# Side-chain substitutions in a nanobody directed at a Bacteroidota phosphopeptide-binding protein

The target is a phosphopeptide-binding protein from Bacteroidota, or possibly one domain of it. The site consists mainly of strands and loops, where tyrosines lie among acidic residues and lysines. The binder is a 121-residue nanobody, and both chains are numbered sequentially.

Target sequence: MRTLTILFFSALFFSACQNTPKQAEEQMPETPEMKYKVTAFAPSASFPDAKIESMDFSQGKFKFKIGGESYKLGIQTPDADAKMCANSAQGQHIHLIVDNEPYAAKYDAEFDYEIPDGSHYLLAFLSRSYHESIKTTDASKAVKVAIAGNSITESSPIQEPMLFYSRPKGTYTGKAETEKVMLDFYLVNVTLGEDFKVKADINGEEHLLDKWQPYYIEGLPMGENTITLTLVDKDGNPVQSPLNPVSRTFTLQEDPAPGN

Starting nanobody: QVQLQESGGGLVQAGGSLRLSCAASGRIFSIDLMGWYRQAPGKERELVATIFNQRRTNYADSVRGRFTIARDNAKNTVYLQMNSLNPEDTAVYYCNADLQEITTISSDDYWGQGTQVTVSS

Co-folded model of the target and the binder:
């Protein structure tokens, strides 16, 4: 049954009113009510010296070297109690993203992993315990790699503008995790503003995001939800970049009943 | 179609012991993390204990010294030995695993259906 084992005012005017009475001239536009409220986070705990010093993948094993004194894997982020979204009880972790796949959360700097042979985009970044990426450049590795025999055989920096989808992912259970859901994404080689934006299509409702920061999404229904992220230019056209757009389904559910 | 199956819950008197088991089945490439969470009536789900593939363990303060987590990687099974139980340990206990399926290039969290532990005074 369960993987854990869900201001604009609408004023109704008819747009086809064409008549001599002044109602045609005074037709008020209908403002669609947005189903989903999307609001920016307040600033989060900072880790200015956090660094991924190296990332190696050989014979099916990742090995990371994490630098800096302010950030440690496996502990709670100091401001986690102030966040109104899902938080990992395991603490701070690495988000590992291969191509358009959902991230993997890793709480050790070494772990077994499988990546098929061929060319891949590989992103790793340090994450706060509530899954918000640390967005300083040193806290990430963003590379294009050649994989053979579960080993990196070639690696080069990503040169293209790219968007990676991070959260939401998987299944959220209970009020504390479902009332507000964090949207977080990772940008490489692009700055948002007037010239570039991220379009978030939430269950068919479009939101344009012009700042690289996490957002709360409220109003999501229980059950399956879909968010598609598209890096777009100032005219709203998709940027011609690898792996753009990216779509993810995720599930909201209530707490399971006690006992079974 | 990975499944986690808990067993070993039940009713026990205060001061007693129980051992929970959870086996992961399906087309699994690797398991990084296994663990136990619990949810008491009217409370949010909370971490009890976790164990990583490299045997590093983490325990909630409320259970440290009383509970022991162990895993058998050959059986893809995690155990929770619960000693010196008290009524505040009464909850549904959920197994959790972070694992990579053979058919995917990412890992994900999986949850069991839960097993009831009831500690009578």
């Amino acid at each position: 049954m369960r993987t854990l084992t869900i201001l604009f005012f609408s004023a109704l005017f008819f747009s086809a009113c064409q008549n001599t009475p002044k109602q045609a001239e005074e037709q008020m536009p209908e403002t669609p009510e947005m189903k989903y409220k999307v609001t920016a986070f307040a600033p989060s705990a900072s880790f200015p010296d956090a660094k991924i010093e190296s990332m190696d993948f050989s014979q099916g094993k990742f090995k990371f070297k994490i630098g800096g004194e302010s950030y440690k894997l496996g502990i709670q982020t100091p401001d986690a109690d102030a966040k109104m979204c899902a938080n990992s009880a395991q603490g701070q972790h690495i988000h590992l993203i291969v191509d358009n796949e959902p991230y993997a959360a890793k709480y050790d700097a070494e772990f077994d992993y499988e990546i098929p042979d061929g060319s891949h985009y590989l992103l790793a970044f340090l994450s706060r315990s509530y899954h918000e990426s640390i967005k300083t450049t040193d806290a990430s590795k963003a590379v294009k790699v050649a994989i053979a025999g579960n080993s990196i055989t070639e690696s080069s920096p990503i040169q293209e503008p790219m968007l990676f989808y991070s959260r939401p992912k998987g299944t959220y259970t209970g009020k504390a995790e479902t009332e507000k859901v964090m949207l977080d994404f990772y940008l490489v080689n692009v700055t948002l503003g007037e010239d570039f934006k991220v379009k978030a299509d939430i269950n068919g409702e479009e939101h344009l995001l012009d700042k690289w920061q996490p957002y709360y999404i409220e109003g999501l229904p229980m059950g399956e939800n879909t968010i598609t992220l598209t890096l777009v230019d100032k005219d709203g056209n998709p940027v011609q970049s690898p792996l753009n757009p990216v779509s993810r389904t995720f599930t909201l559910q209530e707490d399971p009943a006690p006992g079974n | 179609q990975v499944q986690l199956q808990e067993s070993g819950g039940g009713l026990v008197q205060a001061g007693g012991s129980l051992r929970l088991s959870c086996a992961a089945s399906g087309r699994i490439f690797s398991i990084d993390l296994m663990g136990w969470y619990r949810q008491a009536p009217g409370k949010e789900r909370e971490l009890v204990a976790t164990i990583f593939n490299q045997r590093r363990t983490n325990y909630a303060d409320s259970v440290r010294g009383r509970f022991t987590i162990a895993r058998d990687n050959a059986k893809n099974t995690v155990y929770l030995q619960m000693n010196s139980l008290n009524p505040e340990d009464t909850a549904v206990y959920y197994c959790n695993a972070d694992l990579q399926e053979i058919t995917t290039i990412s890992s994900d969290d999986y949850w069991g259906q839960g097993t009831q532990v009831t500690v009578s005074s």

All structures and binding outcomes here are computed predictions, not measurements. Each trial modifies the best design so far, the incumbent, and is compared with it.

## Ser30 to Val and Ile105 to Tyr

In the binder's CDR1, Ser30 grazes target Asp112. In CDR3, Ile105 rests against target Val98, Glu101 and Pro116, and its backbone hydrogen-bonds to Tyr113. With both substitutions, the nanobody is predicted to bind far more loosely. No reliable pose emerges. Tyrosine may be too bulky for this niche, but the two effects cannot be separated.

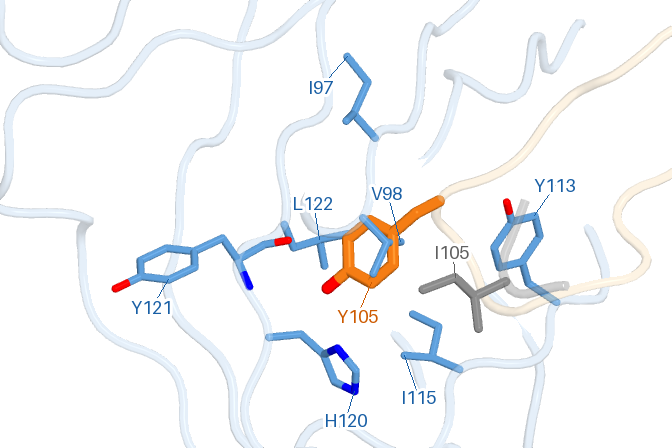
Ile105 to Tyr overlaid on the earlier pose near target Val98 and Tyr113, with the old side chain gray, the new one orange and target residues blue. Only one of the repeated predictions is pictured each time, with dashes for its possible hydrogen bonds; only those that persist from model to model count as bonds in the text.

## Asp98 to Trp

Binder Asp98, in CDR3, forms a salt bridge with target Lys106. Tryptophan here, compared with the incumbent, produces much looser predicted binding. The complex cannot be modelled confidently, plausibly because a large neutral ring displaces the lysine's charge partner.

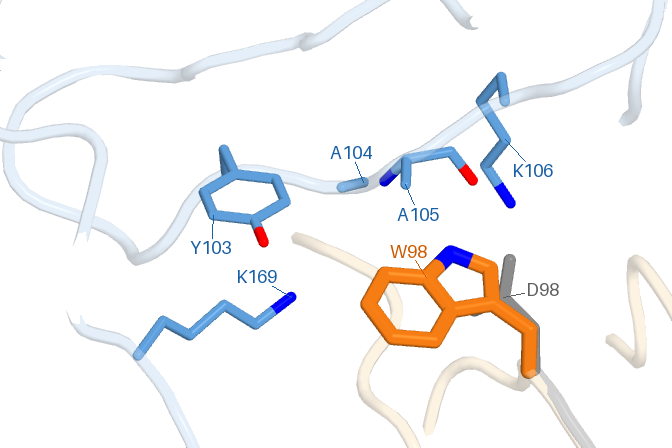
Asp98 to Trp overlaid on the earlier pose near target Tyr103, Lys106 and Lys169.

## Asn53 to Glu

This trial examines binder Asn53, a CDR2 residue with no consistent target contact. Predicted binding is greatly enhanced by glutamate, and the variant becomes the incumbent. Glu53 lies near target Asp112, a pairing that should repel. Binder Leu33 moves from target Gln90 to Tyr107, while binder Asp32 loses its salt bridge to Lys106 and Arg56 its hydrogen bond to the Tyr107 backbone. These contacts do not explain the gain.

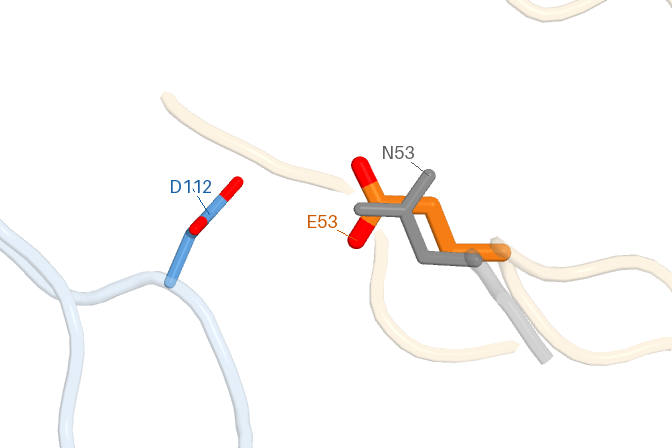
Asn53 to Glu beside target Asp112.

## Phe52 to Glu

Binder Phe52, in CDR2, lies against target Tyr107. As far as predicted binding goes, glutamate is highly detrimental. No dependable pose is found. The substitution probably sacrifices aromatic packing while bringing negative charge toward target Asp108.

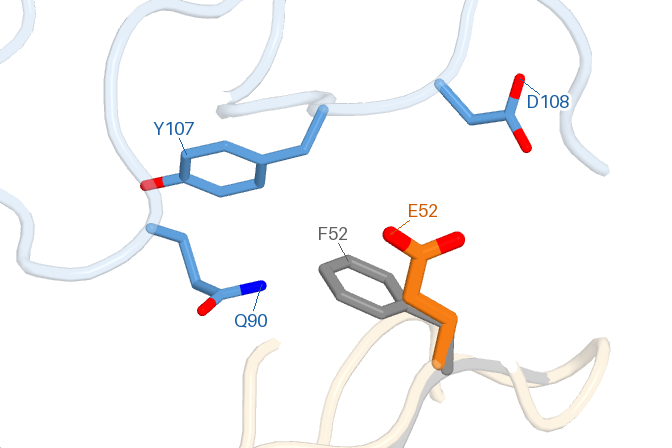
Phe52 to Glu with target Gln90, Tyr107 and Asp108.

## Leu33 to Phe and Ser107 to Arg

Binder Leu33, in CDR1, packs against target Tyr107, while the backbone of binder Ser107, in CDR3, hydrogen-bonds to target Lys169. The double variant's predicted affinity decreases. Phe33 reaches both Gln90 and Tyr107, and Arg107 meets Ala104 and Lys106 but loses the Lys169 bond. Binder Asp32 regains its salt bridge, whereas framework residues Gln39 and Tyr94 release target Asp255 and Pro256. Repulsion between Arg107 and Lys106 may contribute, although neither substitution is tested alone.

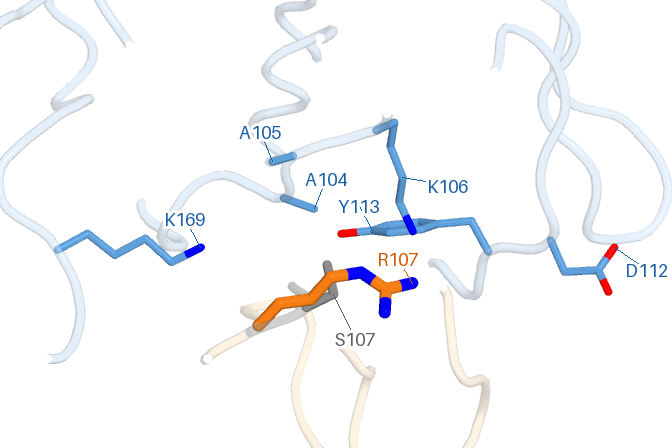
Ser107 to Arg with target Ala104, Lys106 and Lys169.

## Phe52 to Tyr

This substitution adds a hydroxyl to the binder ring that contacts target Tyr107. Incorporating it is expected to reduce affinity. The ring contact survives, and binder Asp32 and Ser107 gain polar contacts, but binder Gln39, Tyr94 and Ser106 lose packing against target Asp255, Pro256 and Pro102, respectively. Together with the glutamate result, this suggests that position 52 suits a wholly nonpolar ring.

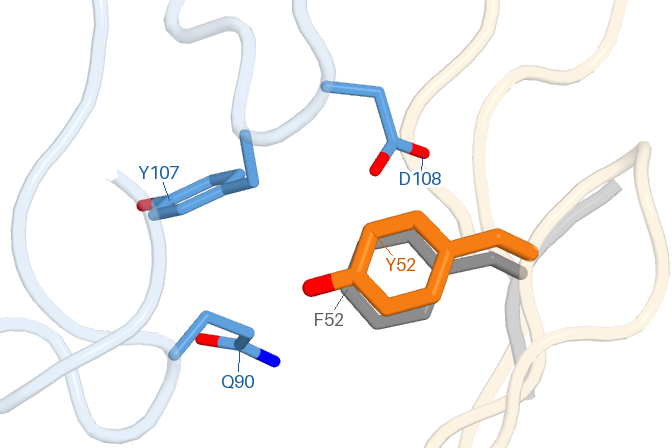
Phe52 to Tyr with target Gln90, Tyr107 and Asp108.

## Gln100 to Phe

Binder Gln100, in CDR3, lies along target Tyr113 and Glu114 and hydrogen-bonds to the Glu114 backbone. With phenylalanine here, the nanobody is predicted to bind much more loosely. Its placement becomes uncertain, perhaps because the ring cannot supply the amide's hydrogen bond.

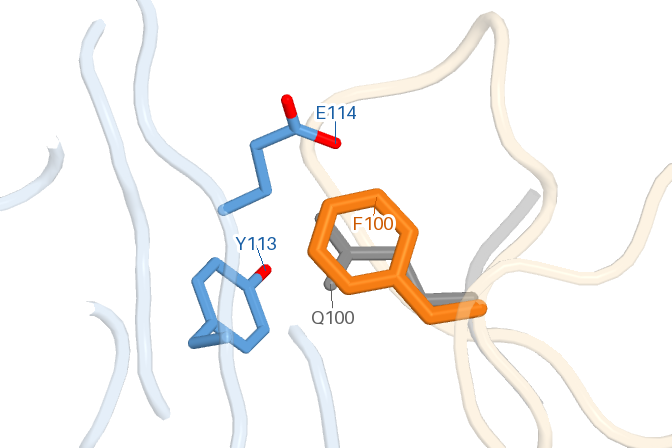
Gln100 to Phe with target Tyr113 and Glu114.

## Ser107 to Ile

Binder Ser107 engages target Lys169 through its backbone. Isoleucine, compared with the incumbent, produces far looser predicted binding. The backbone bond persists and Ile107 adds packing against Ala104 and Tyr113, while binder Leu33 shifts from target Tyr107 to Gln90. The contacts offer no clear explanation, though both larger residues tried here may crowd the interface.

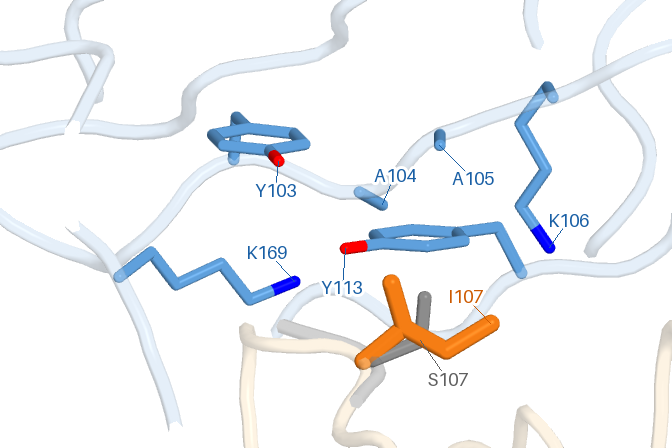
Ser107 to Ile with target Ala104, Tyr113 and Lys169.

## Asp32 to Ile and Gln100 to Met

Two binder positions are examined here: Asp32 in CDR1, near the like charge of target Asp108, and Gln100, bonded to the target Glu114 backbone. Predicted binding is sharply diminished, and no credible pose results. Methionine approximates glutamine's length without its amide, which may matter, but Ile32 could also be responsible.

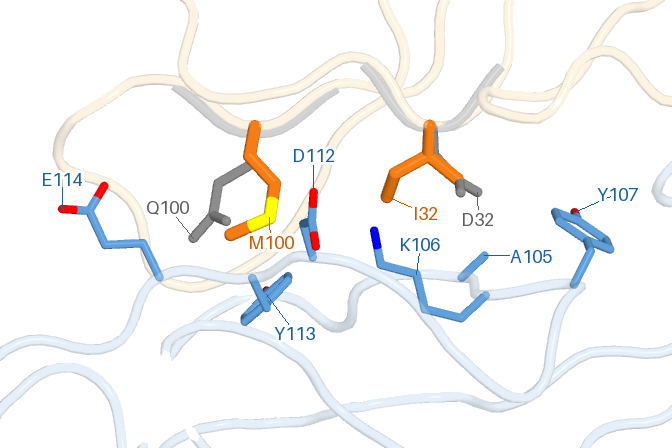
Asp32 to Ile and Gln100 to Met overlaid on the earlier pose near target Lys106, Tyr107, Tyr113 and Glu114.

## Gln54 to Ser

Binder Gln54, in CDR2, makes no persistent contact with the target. For predicted binding, serine is beneficial, and it joins Glu53 in the incumbent. Ser54 only brushes target Asp108. A shorter polar side chain may fit more easily there, but so slight a contact is weak evidence.

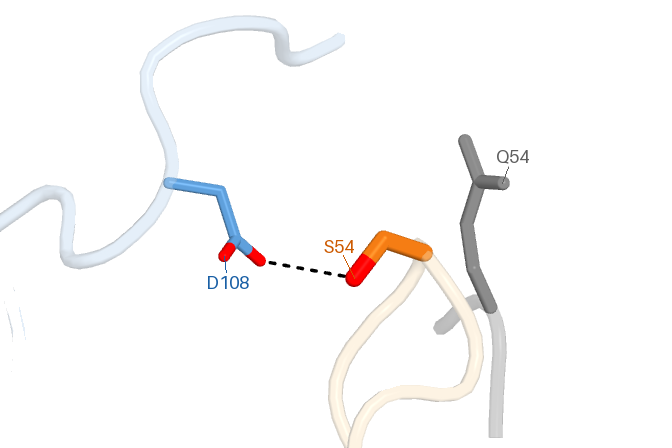
Gln54 to Ser beside target Asp108.

## Asp32 to Leu and Arg56 to Leu

Binder Asp32 now lightly touches target Ala105, Lys106, Tyr107 and Phe111, and binder Arg56, in CDR2, forms a salt bridge with target Asp108. The double variant's predicted affinity falls steeply. No trustworthy pose is obtained. Placing two hydrophobic residues against a charged surface is a likely cause, although their shares are unknown.

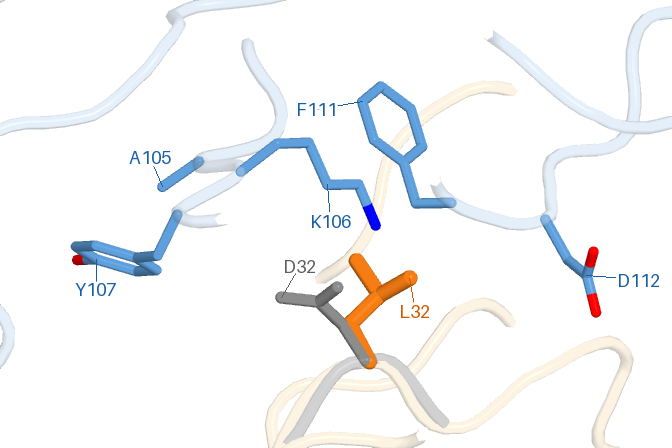
Asp32 to Leu overlaid on the earlier pose near target Ala105, Lys106, Tyr107 and Phe111.

## Gln100 to Thr

Binder Gln100 still contacts target Tyr113 and bonds to the Glu114 backbone. Incorporating threonine is expected to reduce affinity greatly. The model yields no secure pose. Threonine is polar but short, so the three replacements together suggest a need for both reach and hydrogen bonding.

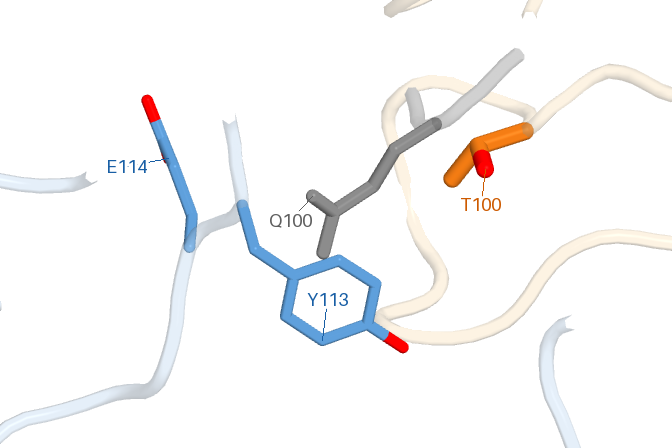
Gln100 to Thr with target Tyr113 and Glu114.

## Ile102 to Leu

Binder Ile102, in CDR3, skims target Glu114. With leucine, the nanobody is predicted to bind about as well as the incumbent, which is retained. Leu102 makes the same marginal contact, so the branching of this side chain appears to matter little.

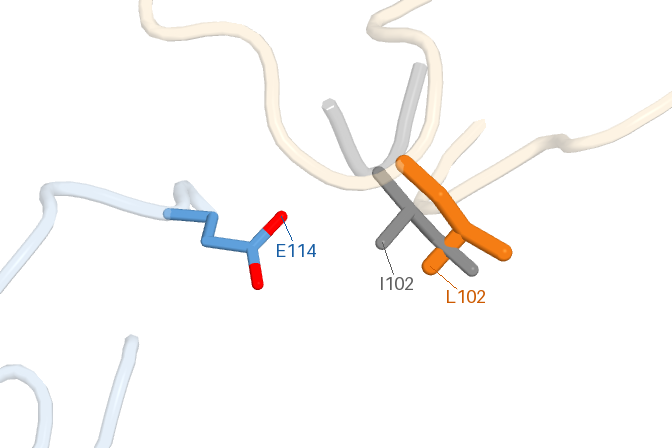
Ile102 to Leu beside target Glu114.

## Thr50 to Ser and Ile102 to Leu

Binder Thr50, in CDR2, packs against and hydrogen-bonds to target Gln90, while Ile102 skims target Glu114. The pair of substitutions, compared with the incumbent, produces tighter predicted binding, and both are kept. Ser50 preserves the hydrogen bond, Leu102 remains peripheral, and binder Leu33 gains packing against Gln90. Target Lys169 exchanges its bond to the binder's Ser107 backbone for a salt bridge with binder Asp108. Because Leu102 alone is neutral, Ser50 probably accounts for the gain, perhaps by freeing room around Gln90.

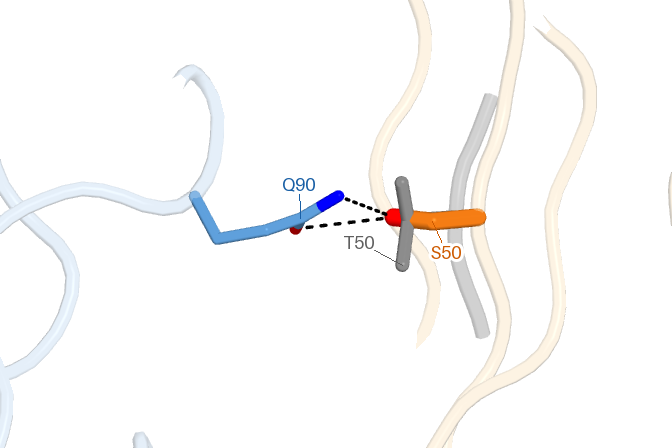
Thr50 to Ser beside target Gln90.

## The resulting design

The best design carries Thr50 to Ser, Asn53 to Glu, Gln54 to Ser and Ile102 to Leu. It has a confidently modelled interface and is predicted to bind far better than the starting nanobody.

Final nanobody: QVQLQESGGGLVQAGGSLRLSCAASGRIFSIDLMGWYRQAPGKERELVASIFESRRTNYADSVRGRFTIARDNAKNTVYLQMNSLNPEDTAVYYCNADLQELTTISSDDYWGQGTQVTVSS

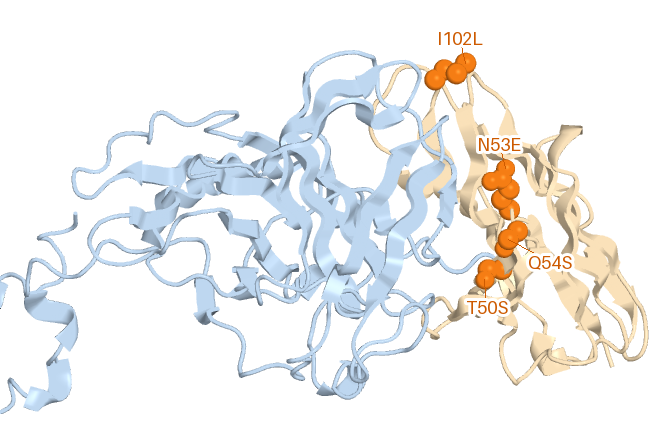
The whole final complex, with the target pale blue, the binder pale orange and the substituted side chains as orange spheres.

## What the target wants from a binder

The predictions favor a long, hydrogen-bonding glutamine at binder position 100, against target Tyr113 and Glu114, and phenylalanine at 52, against Tyr107. Binder Phe29 and Ile105 supply further packing around target Tyr113. Salt bridges join binder Asp32, Arg56 and Asp108 to target Lys106, Asp108 and Lys169, respectively, though their individual contributions are untested.

In CDR2, the models prefer a small hydroxyl-bearing residue at 50, facing target Gln90, along with serine at 54 and, for reasons the contacts leave open, glutamate at 53. Position 102 accepts isoleucine or leucine.

The predictions argue against polar groups at 52, larger side chains than serine at 107, tryptophan in place of Asp98, and loss of the amide at 100. Paired substitutions also counsel caution over hydrophobic residues at 32 and 56 and tyrosine at 105. Overall, they favor preserving the central contacts and making modest changes around them.